Interviewer: The target is chorismate mutase from Maricaulis.

Target sequence: MTRSPLDRVRQEIDTVDAALVSLLARRHRLVTRAARLKSSSNLAVVDANRQEAVLSNARRSAELHGLAIDLIDRIWPEMIDFWVTYQNSLSDQSGMLPPASGTRLNQLVQPQEPHH

Starting minibinder sequence: SFTRKQLRMIHKKLAKRRKDYKKKGKLSEFGAILIENKLRRLKRVLDGDASNQDAIDIIERILDLFERYVKN

Folding the sequences together gives this model.
Amino acid sequence: MTRSPLDRVRQEIDTVDAALVSLLARRHRLVTRAARLKSSSNLAVVDANRQEAVLSNARRSAELHGLAIDLIDRIWPEMIDFWVTYQNSLSDQSGMLPPASGTRLNQLVQPQEPHH
Amino acid sequence: SFTRKQLRMIHKKLAKRRKDYKKKGKLSEFGAILIENKLRRLKRVLDGDASNQDAIDIIERILDLFERYVKN
């Protein structure tokens, strides 16, 4: 039974998606190793200069491959922040509860001060 | 608890805060884009049928991002 042209394209997309997940798994192992090296060297988990470089490199690669920059901006910051959050939970061994956050929202619903 | 109107007010205030910090140079390009992405999600949640708690969770995340990425 012959598959439709659309079904063949979908199979190719599925293959590409599997390759993307494999690359994300490799990236995860590398950033985990980097986090361990930072911890043993007493370096901060958040490295603003590195984060800017990673985003800039991804934007440049997207231009080279004809990929929309907006896609990079929607994916890369979220992916990078995911790892920062994950690595903080590994480095911060205290099982600490976050502070009560209702106070922060209550402050936001109050009228803004008329002056500074 | 918070009303939908109050949560929409919070969204507008956080969007303004991001713009102000970016204008002042206190928010990196990376941080500004990350917070903008969350503000877009918050807007979709508030405009849709999602619960108020879903919106509150996103607001909490945005506040954490301001704390992490805004320079002193």

All structures and binding outcomes here are computed predictions, with no measurements behind them.

The first mutant changes E to M at position 29, in the binder's second helix. How does it fare?

Designer: Predicted affinity is about the same, so the starting design remains the baseline. M29 keeps the backbone hydrogen bond to target E52, but trades a salt bridge with target R59 for packing against E52 and L55. Binder I33 also loses contact with target P77. The gains and losses may roughly cancel.

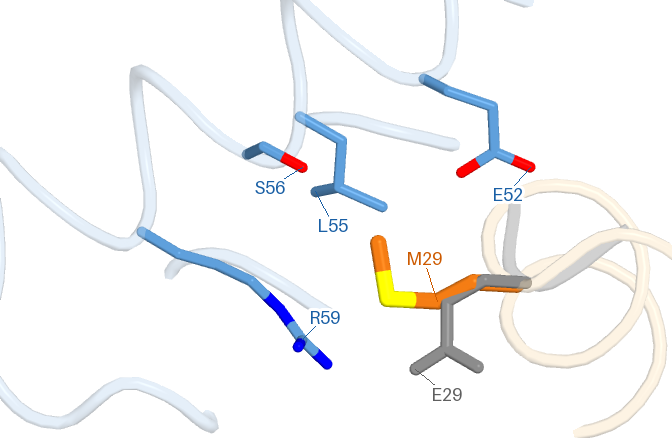
E to M at position 29, with the old side chain gray, the new one orange, and target E52, L55, S56 and R59 blue. Each close-up shows one of several predicted models, with close polar atoms joined by dashes; the text counts only contacts that most of the models share.

Interviewer: What about S to L at position 28, in the loop before that helix, with G to Q at position 31, inside it?

Designer: This mutant comes out ahead in the prediction and becomes the baseline. Serine hydrogen-bonds to target E52, whereas leucine rests against both A48 and E52. Neither residue at 31 makes steady target contact. I suspect the added nonpolar surface helps, but replacing glycine could also stabilize the helix, so neither mutation earns the credit alone.

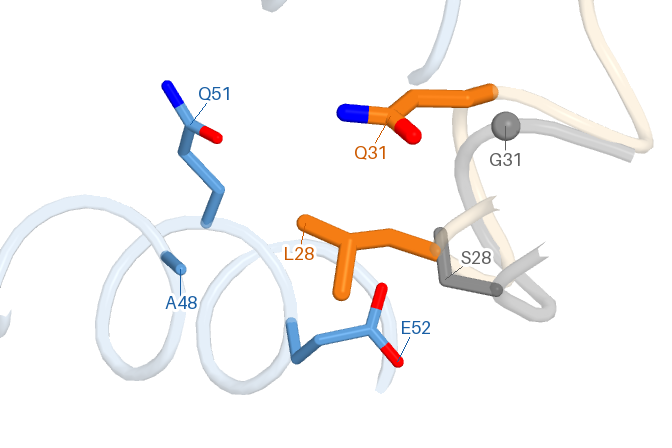
S to L at position 28 and G to Q at position 31, with target A48, Q51 and E52.

Interviewer: Farther along the second helix, what does N to D at position 37 do?

Designer: It is predicted to diminish binding, so N37 stays. Asparagine's amide can donate a hydrogen bond to the backbone of target D73. Aspartate has nearly the same shape but lacks that donor, and it puts a negative charge near target E78. Both effects probably count against it.

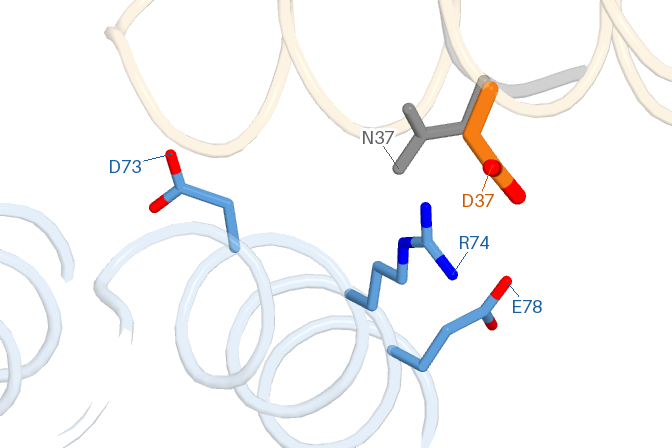
N to D at position 37, with target D73, R74 and E78.

Interviewer: And I to L at position 33, in the same helix?

Designer: Predicted affinity is higher, and L33 joins the baseline. Both side chains lie against target D73 and P77, so the contacts don't explain the gain. Leucine branches farther from the backbone and generally suits helices better, which may contribute.

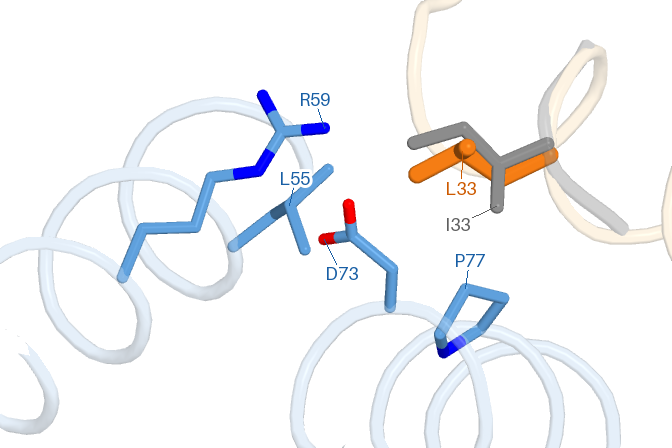
I to L at position 33, with target L55, R59, D73 and P77.

Interviewer: What happens with E to Q at position 29 plus D to F at position 64, in the third helix?

Designer: The pair comes out behind in the prediction and is dropped. Q29 keeps the backbone hydrogen bond to target E52 but loses the salt bridge to R59. F64 lies against target P99 and R104, replacing aspartate's salt bridge to R104. Binder F2, Q6 and I10 each lose a contact too. This mutant alone can't tell us which mutation is responsible.

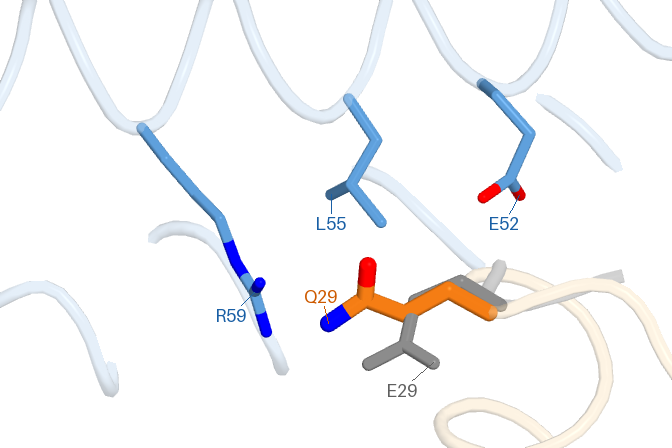
E to Q at position 29, with target E52, L55 and R59.

Interviewer: Next comes L to W at loop position 28, with L to V at position 34 in the second helix.

Designer: Predicted affinity is far lower, and both leucines stay. W28 adds target N49 to the existing contacts with A48 and E52. The shorter V34 still meets target P77 and D81 but no longer reaches E78. Tryptophan may be too bulky, or valine may fit the helix and surface poorly; their effects aren't separated here.

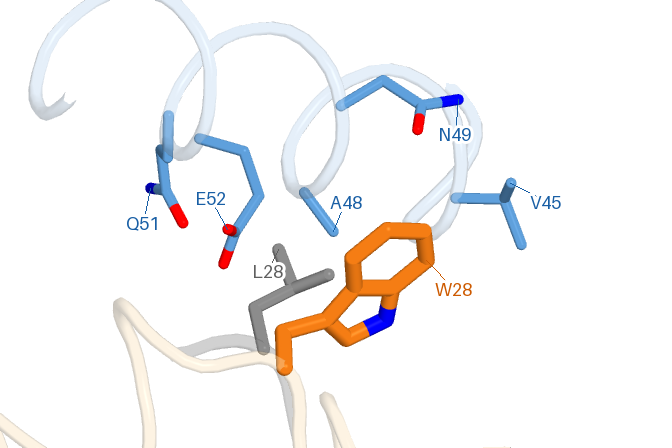
L to W at position 28, with target V45, A48, N49, Q51 and E52.

Interviewer: How about F to Y at position 2, in the binder's opening loop?

Designer: The prediction is essentially level, and the baseline keeps F2. Both rings sit against target L105 and V109. Tyrosine adds hydrogen bonds to target N106 and the backbone of G102. These may only repay the cost of taking its hydroxyl out of water.

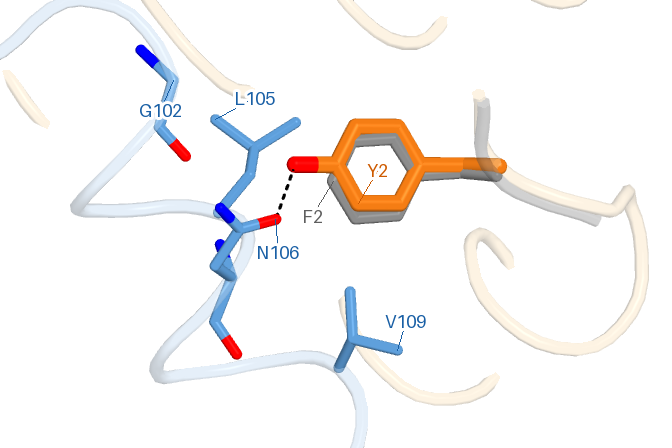
F to Y at position 2, with target G102, L105, N106 and V109.

Interviewer: What of L to F at position 14, in the first helix, together with L to S at position 33?

Designer: That combination is predicted to diminish binding sharply, so neither is kept. F14 touches target L108, just as leucine does. S33 retains target P77 but loses D73, and binder F30 also comes away from P77. A small polar side chain plausibly leaves this patch underfilled, though the larger ring at 14 could share the blame.

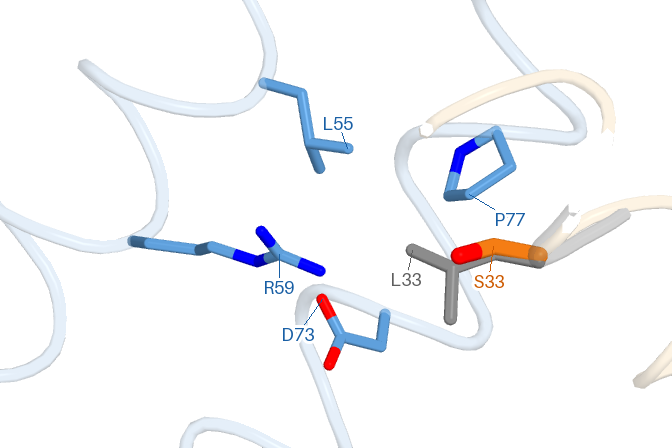
L to S at position 33, with target L55, R59, D73 and P77.

Interviewer: In the third helix, what does I to R at position 59 give?

Designer: It comes out far behind in the prediction, and I59 stays. Isoleucine nestles against target L105, while arginine finds no stable partner on the target. The binder shifts position, and its F2 and Q6 lose contacts with target L105, N106 and V109. A long, charged side chain seems to disrupt this hydrophobic cluster.

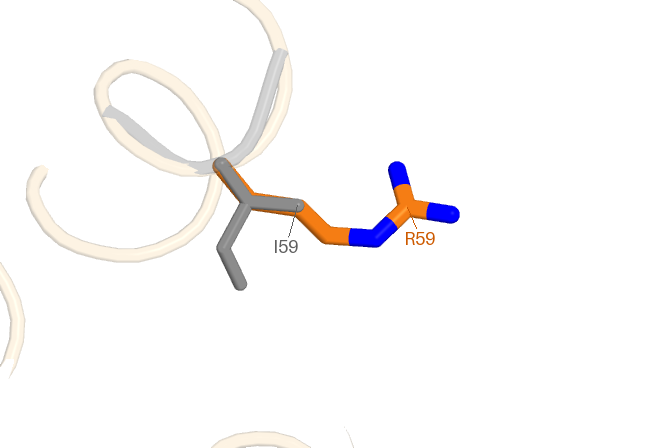
I to R at position 59, with the old binder overlaid on the new pose and no target residue near enough to draw.

Interviewer: Back in the second helix, how do L to R at position 34 and K to A at position 38 fare together?

Designer: Predicted affinity is much lower, so the baseline stands. R34 keeps leucine's contacts with target P77, E78 and D81 and adds salt bridges to both acids. A38 gives up lysine's bridge to target E78, and binder R68 and Y69 lose packing nearby. The new charge pairs apparently can't offset the disturbance, but I can't assign it to one mutation.

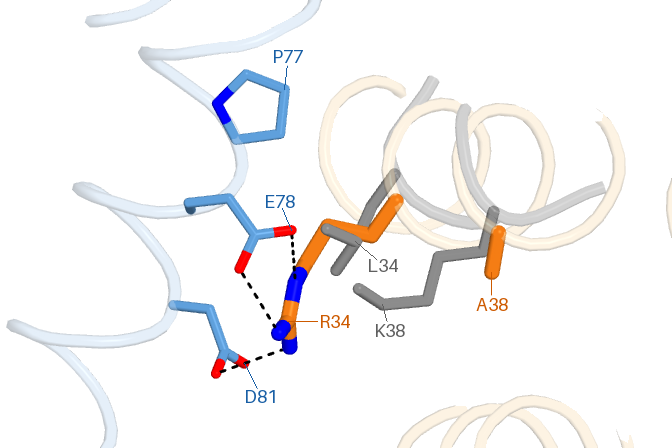
L to R at position 34 and K to A at position 38, with target P77, E78 and D81.

Interviewer: And F to W at position 30, near the start of that helix?

Designer: This mutation is predicted to boost binding and is carried forward. Tryptophan preserves phenylalanine's contacts with target Q51, P77 and I80 and extends to D81 and V84. It also hydrogen-bonds to target Q51 and, through its backbone, to E52, while binder R61 gains a salt bridge to target D81. A larger ring with a hydrogen-bond donor seems well suited to this partly polar surface.

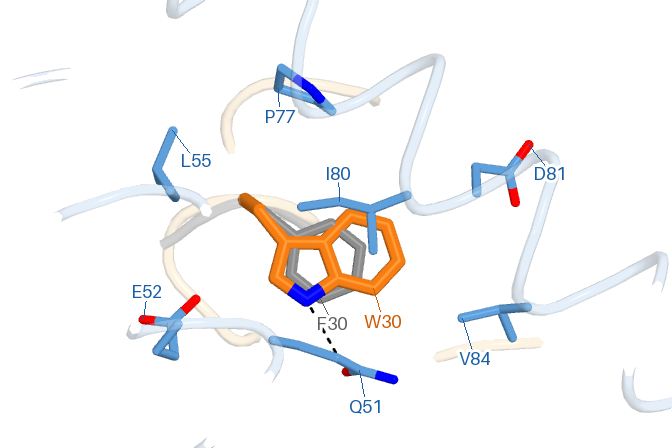
F to W at position 30, with target Q51, E52, P77, I80, D81 and V84.

Interviewer: What about E to D at position 60 with D to Q at position 64, both in the third helix?

Designer: Predicted binding hardly changes, and neither is adopted. E60's packing against target L105 and D64's salt bridge to target R104 both give way to glancing contacts. That suggests neither interaction is essential.

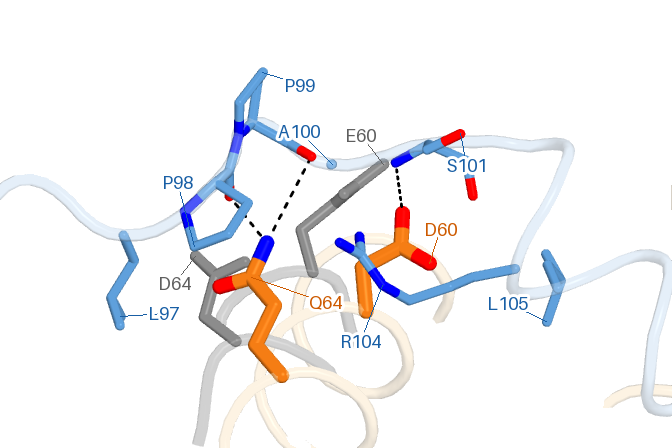
E to D at position 60 and D to Q at position 64, with target P99, A100, S101, R104 and L105.

Interviewer: Now take L to N at position 28, with Y to M at position 69, late in the third helix.

Designer: The mutant comes out behind in the prediction and is set aside. N28 gains a hydrogen bond to target E52 but loses A48. Y69 hydrogen-bonds to target D81 and lies against D81 and V84, whereas methionine only grazes D81. Binder W30 loses target V84 as well. Either mutation could account for the decline.

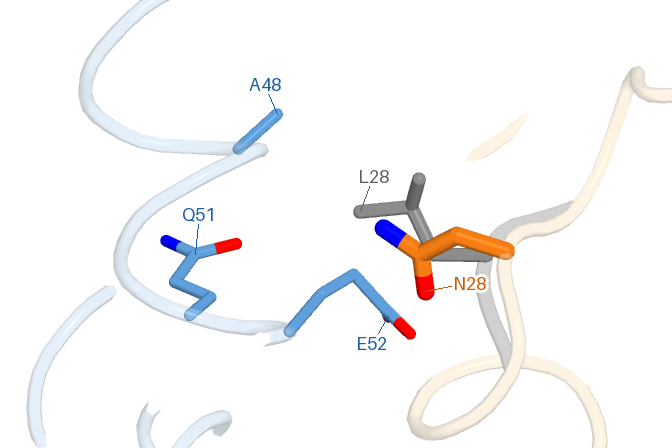
L to N at position 28, with target A48, Q51 and E52.

Interviewer: How does E to I at position 29 compare?

Designer: It is about even with the baseline in the prediction, so E29 remains. Like methionine, isoleucine keeps the backbone hydrogen bond to target E52 and leans on E52 and L55, without the bridge to R59. That salt bridge appears dispensable.

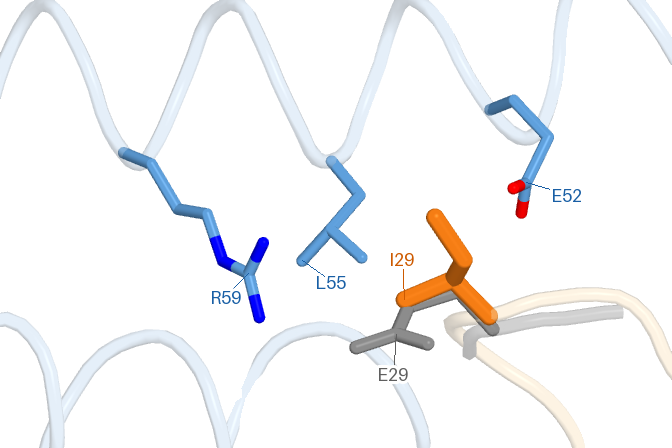
E to I at position 29, with target E52, L55 and R59.

Interviewer: And next door, L to E at position 28?

Designer: Predicted affinity is lower, so leucine stays. Glutamate loses contact with target A48 and brings a negative charge close to target E52. Binder W30 gains some packing but loses its hydrogen bond to target Q51. Charge repulsion and the loss of a nonpolar contact are the likely costs.

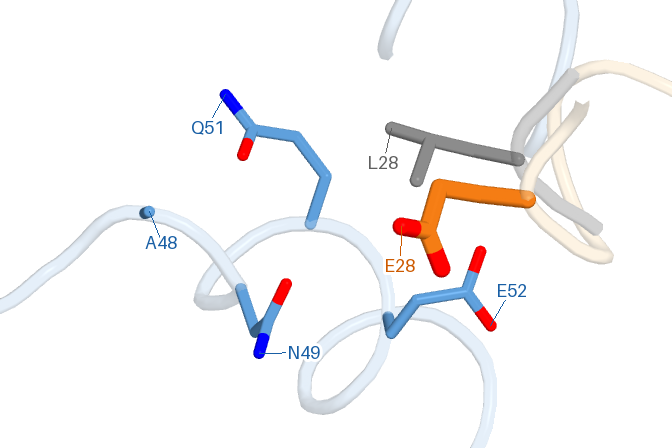
L to E at position 28, with target A48, N49, Q51 and E52.

Interviewer: What does E to Q at position 29 do by itself?

Designer: It leaves predicted binding much as it is, and the baseline is unchanged. Glutamine loses the bridge to target R59 but retains the backbone hydrogen bond to E52 and the contact with L55. This points to F64 as the likelier liability in the earlier pair, although the baseline now also carries W30.

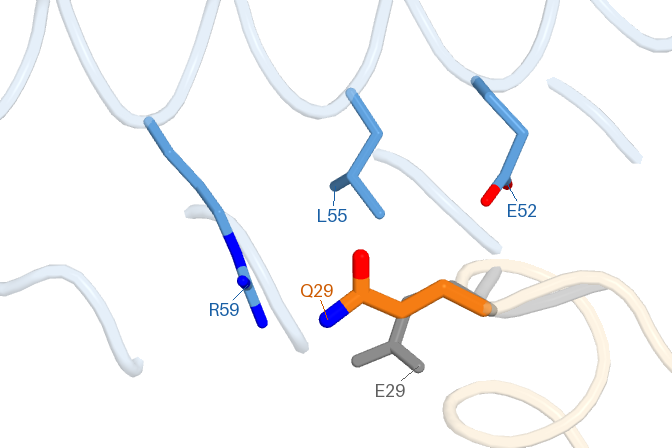
E to Q at position 29, with target E52, L55 and R59.

Interviewer: How about L to W at position 34?

Designer: It is predicted to diminish binding greatly, and L34 is retained. Tryptophan touches target P77 and E78 and hydrogen-bonds to E78, but loses D81. Binder W30, R61 and R68 also lose contacts with target V84, D81 and T85, respectively. The large ring probably unsettles its neighbours.

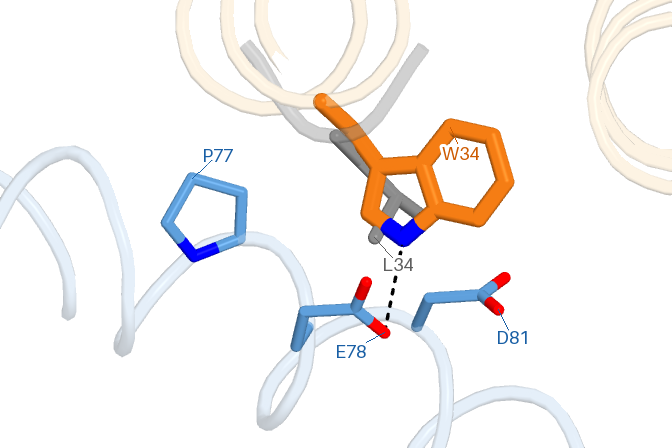
L to W at position 34, with target P77, E78 and D81.

Interviewer: And F to Y at position 2, on the current baseline?

Designer: Again, predicted affinity is about the same, so F2 stays. Tyrosine keeps the packing against target L105 and V109 and hydrogen-bonds to N106. The ring that both residues share seems to matter more than the hydroxyl.

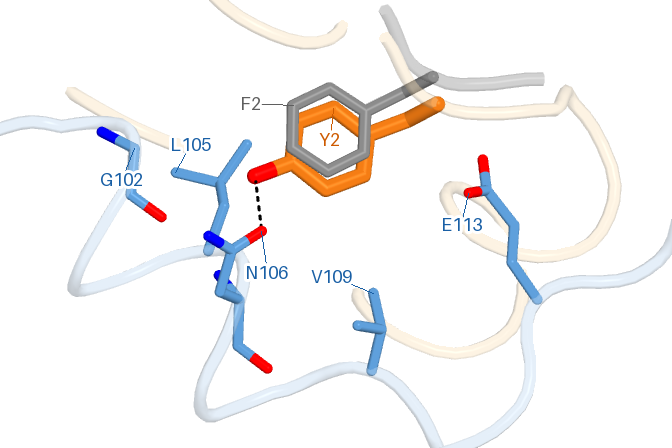
F to Y at position 2, with target G102, L105, N106 and V109.

Interviewer: Which design is best overall?

Designer: The one combining S to L at position 28, F to W at position 30, G to Q at position 31 and I to L at position 33. It comes out far ahead of the start in the prediction, and its interface is modelled with confidence.

Final sequence: SFTRKQLRMIHKKLAKRRKDYKKKGKLLEWQALLIENKLRRLKRVLDGDASNQDAIDIIERILDLFERYVKN

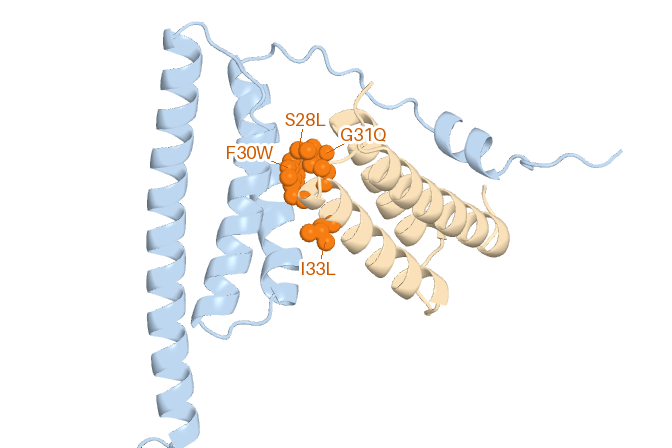
The whole final complex, with the target pale blue, the binder pale orange and the side chains that differ from the start as orange spheres.

Interviewer: So what does this target want from a binder?

Designer: The predictions favor closely fitted hydrophobic side chains at two patches. At the first, binder W30 reaches from target Q51 to V84, binder L33 and L34 flank target P77, and binder L28 covers target A48 and E52. Around them, binder N37 offers a neutral hydrogen-bond donor to the target backbone, while binder K38, R61, R68 and Y69 meet the target's acidic E78 and D81.

At the second patch, target L105, L108 and V109 meet nonpolar binder residues, including F2, I10, I59 and L63. Position 2 accepts phenylalanine or tyrosine. Elsewhere, position 29 tolerates several side chains, and 60 and 64 tolerate modest polar substitutions.

The predictions argue against acids at binder positions 28 and 37, arginine at 59 and tryptophan at 34. Valine or arginine at 34, serine at 33 and phenylalanine at 64 are also suspect, though each appears only in a pair. They favor preserving the fit first, and adding hydrogen bonds or salt bridges only where the surrounding packing survives.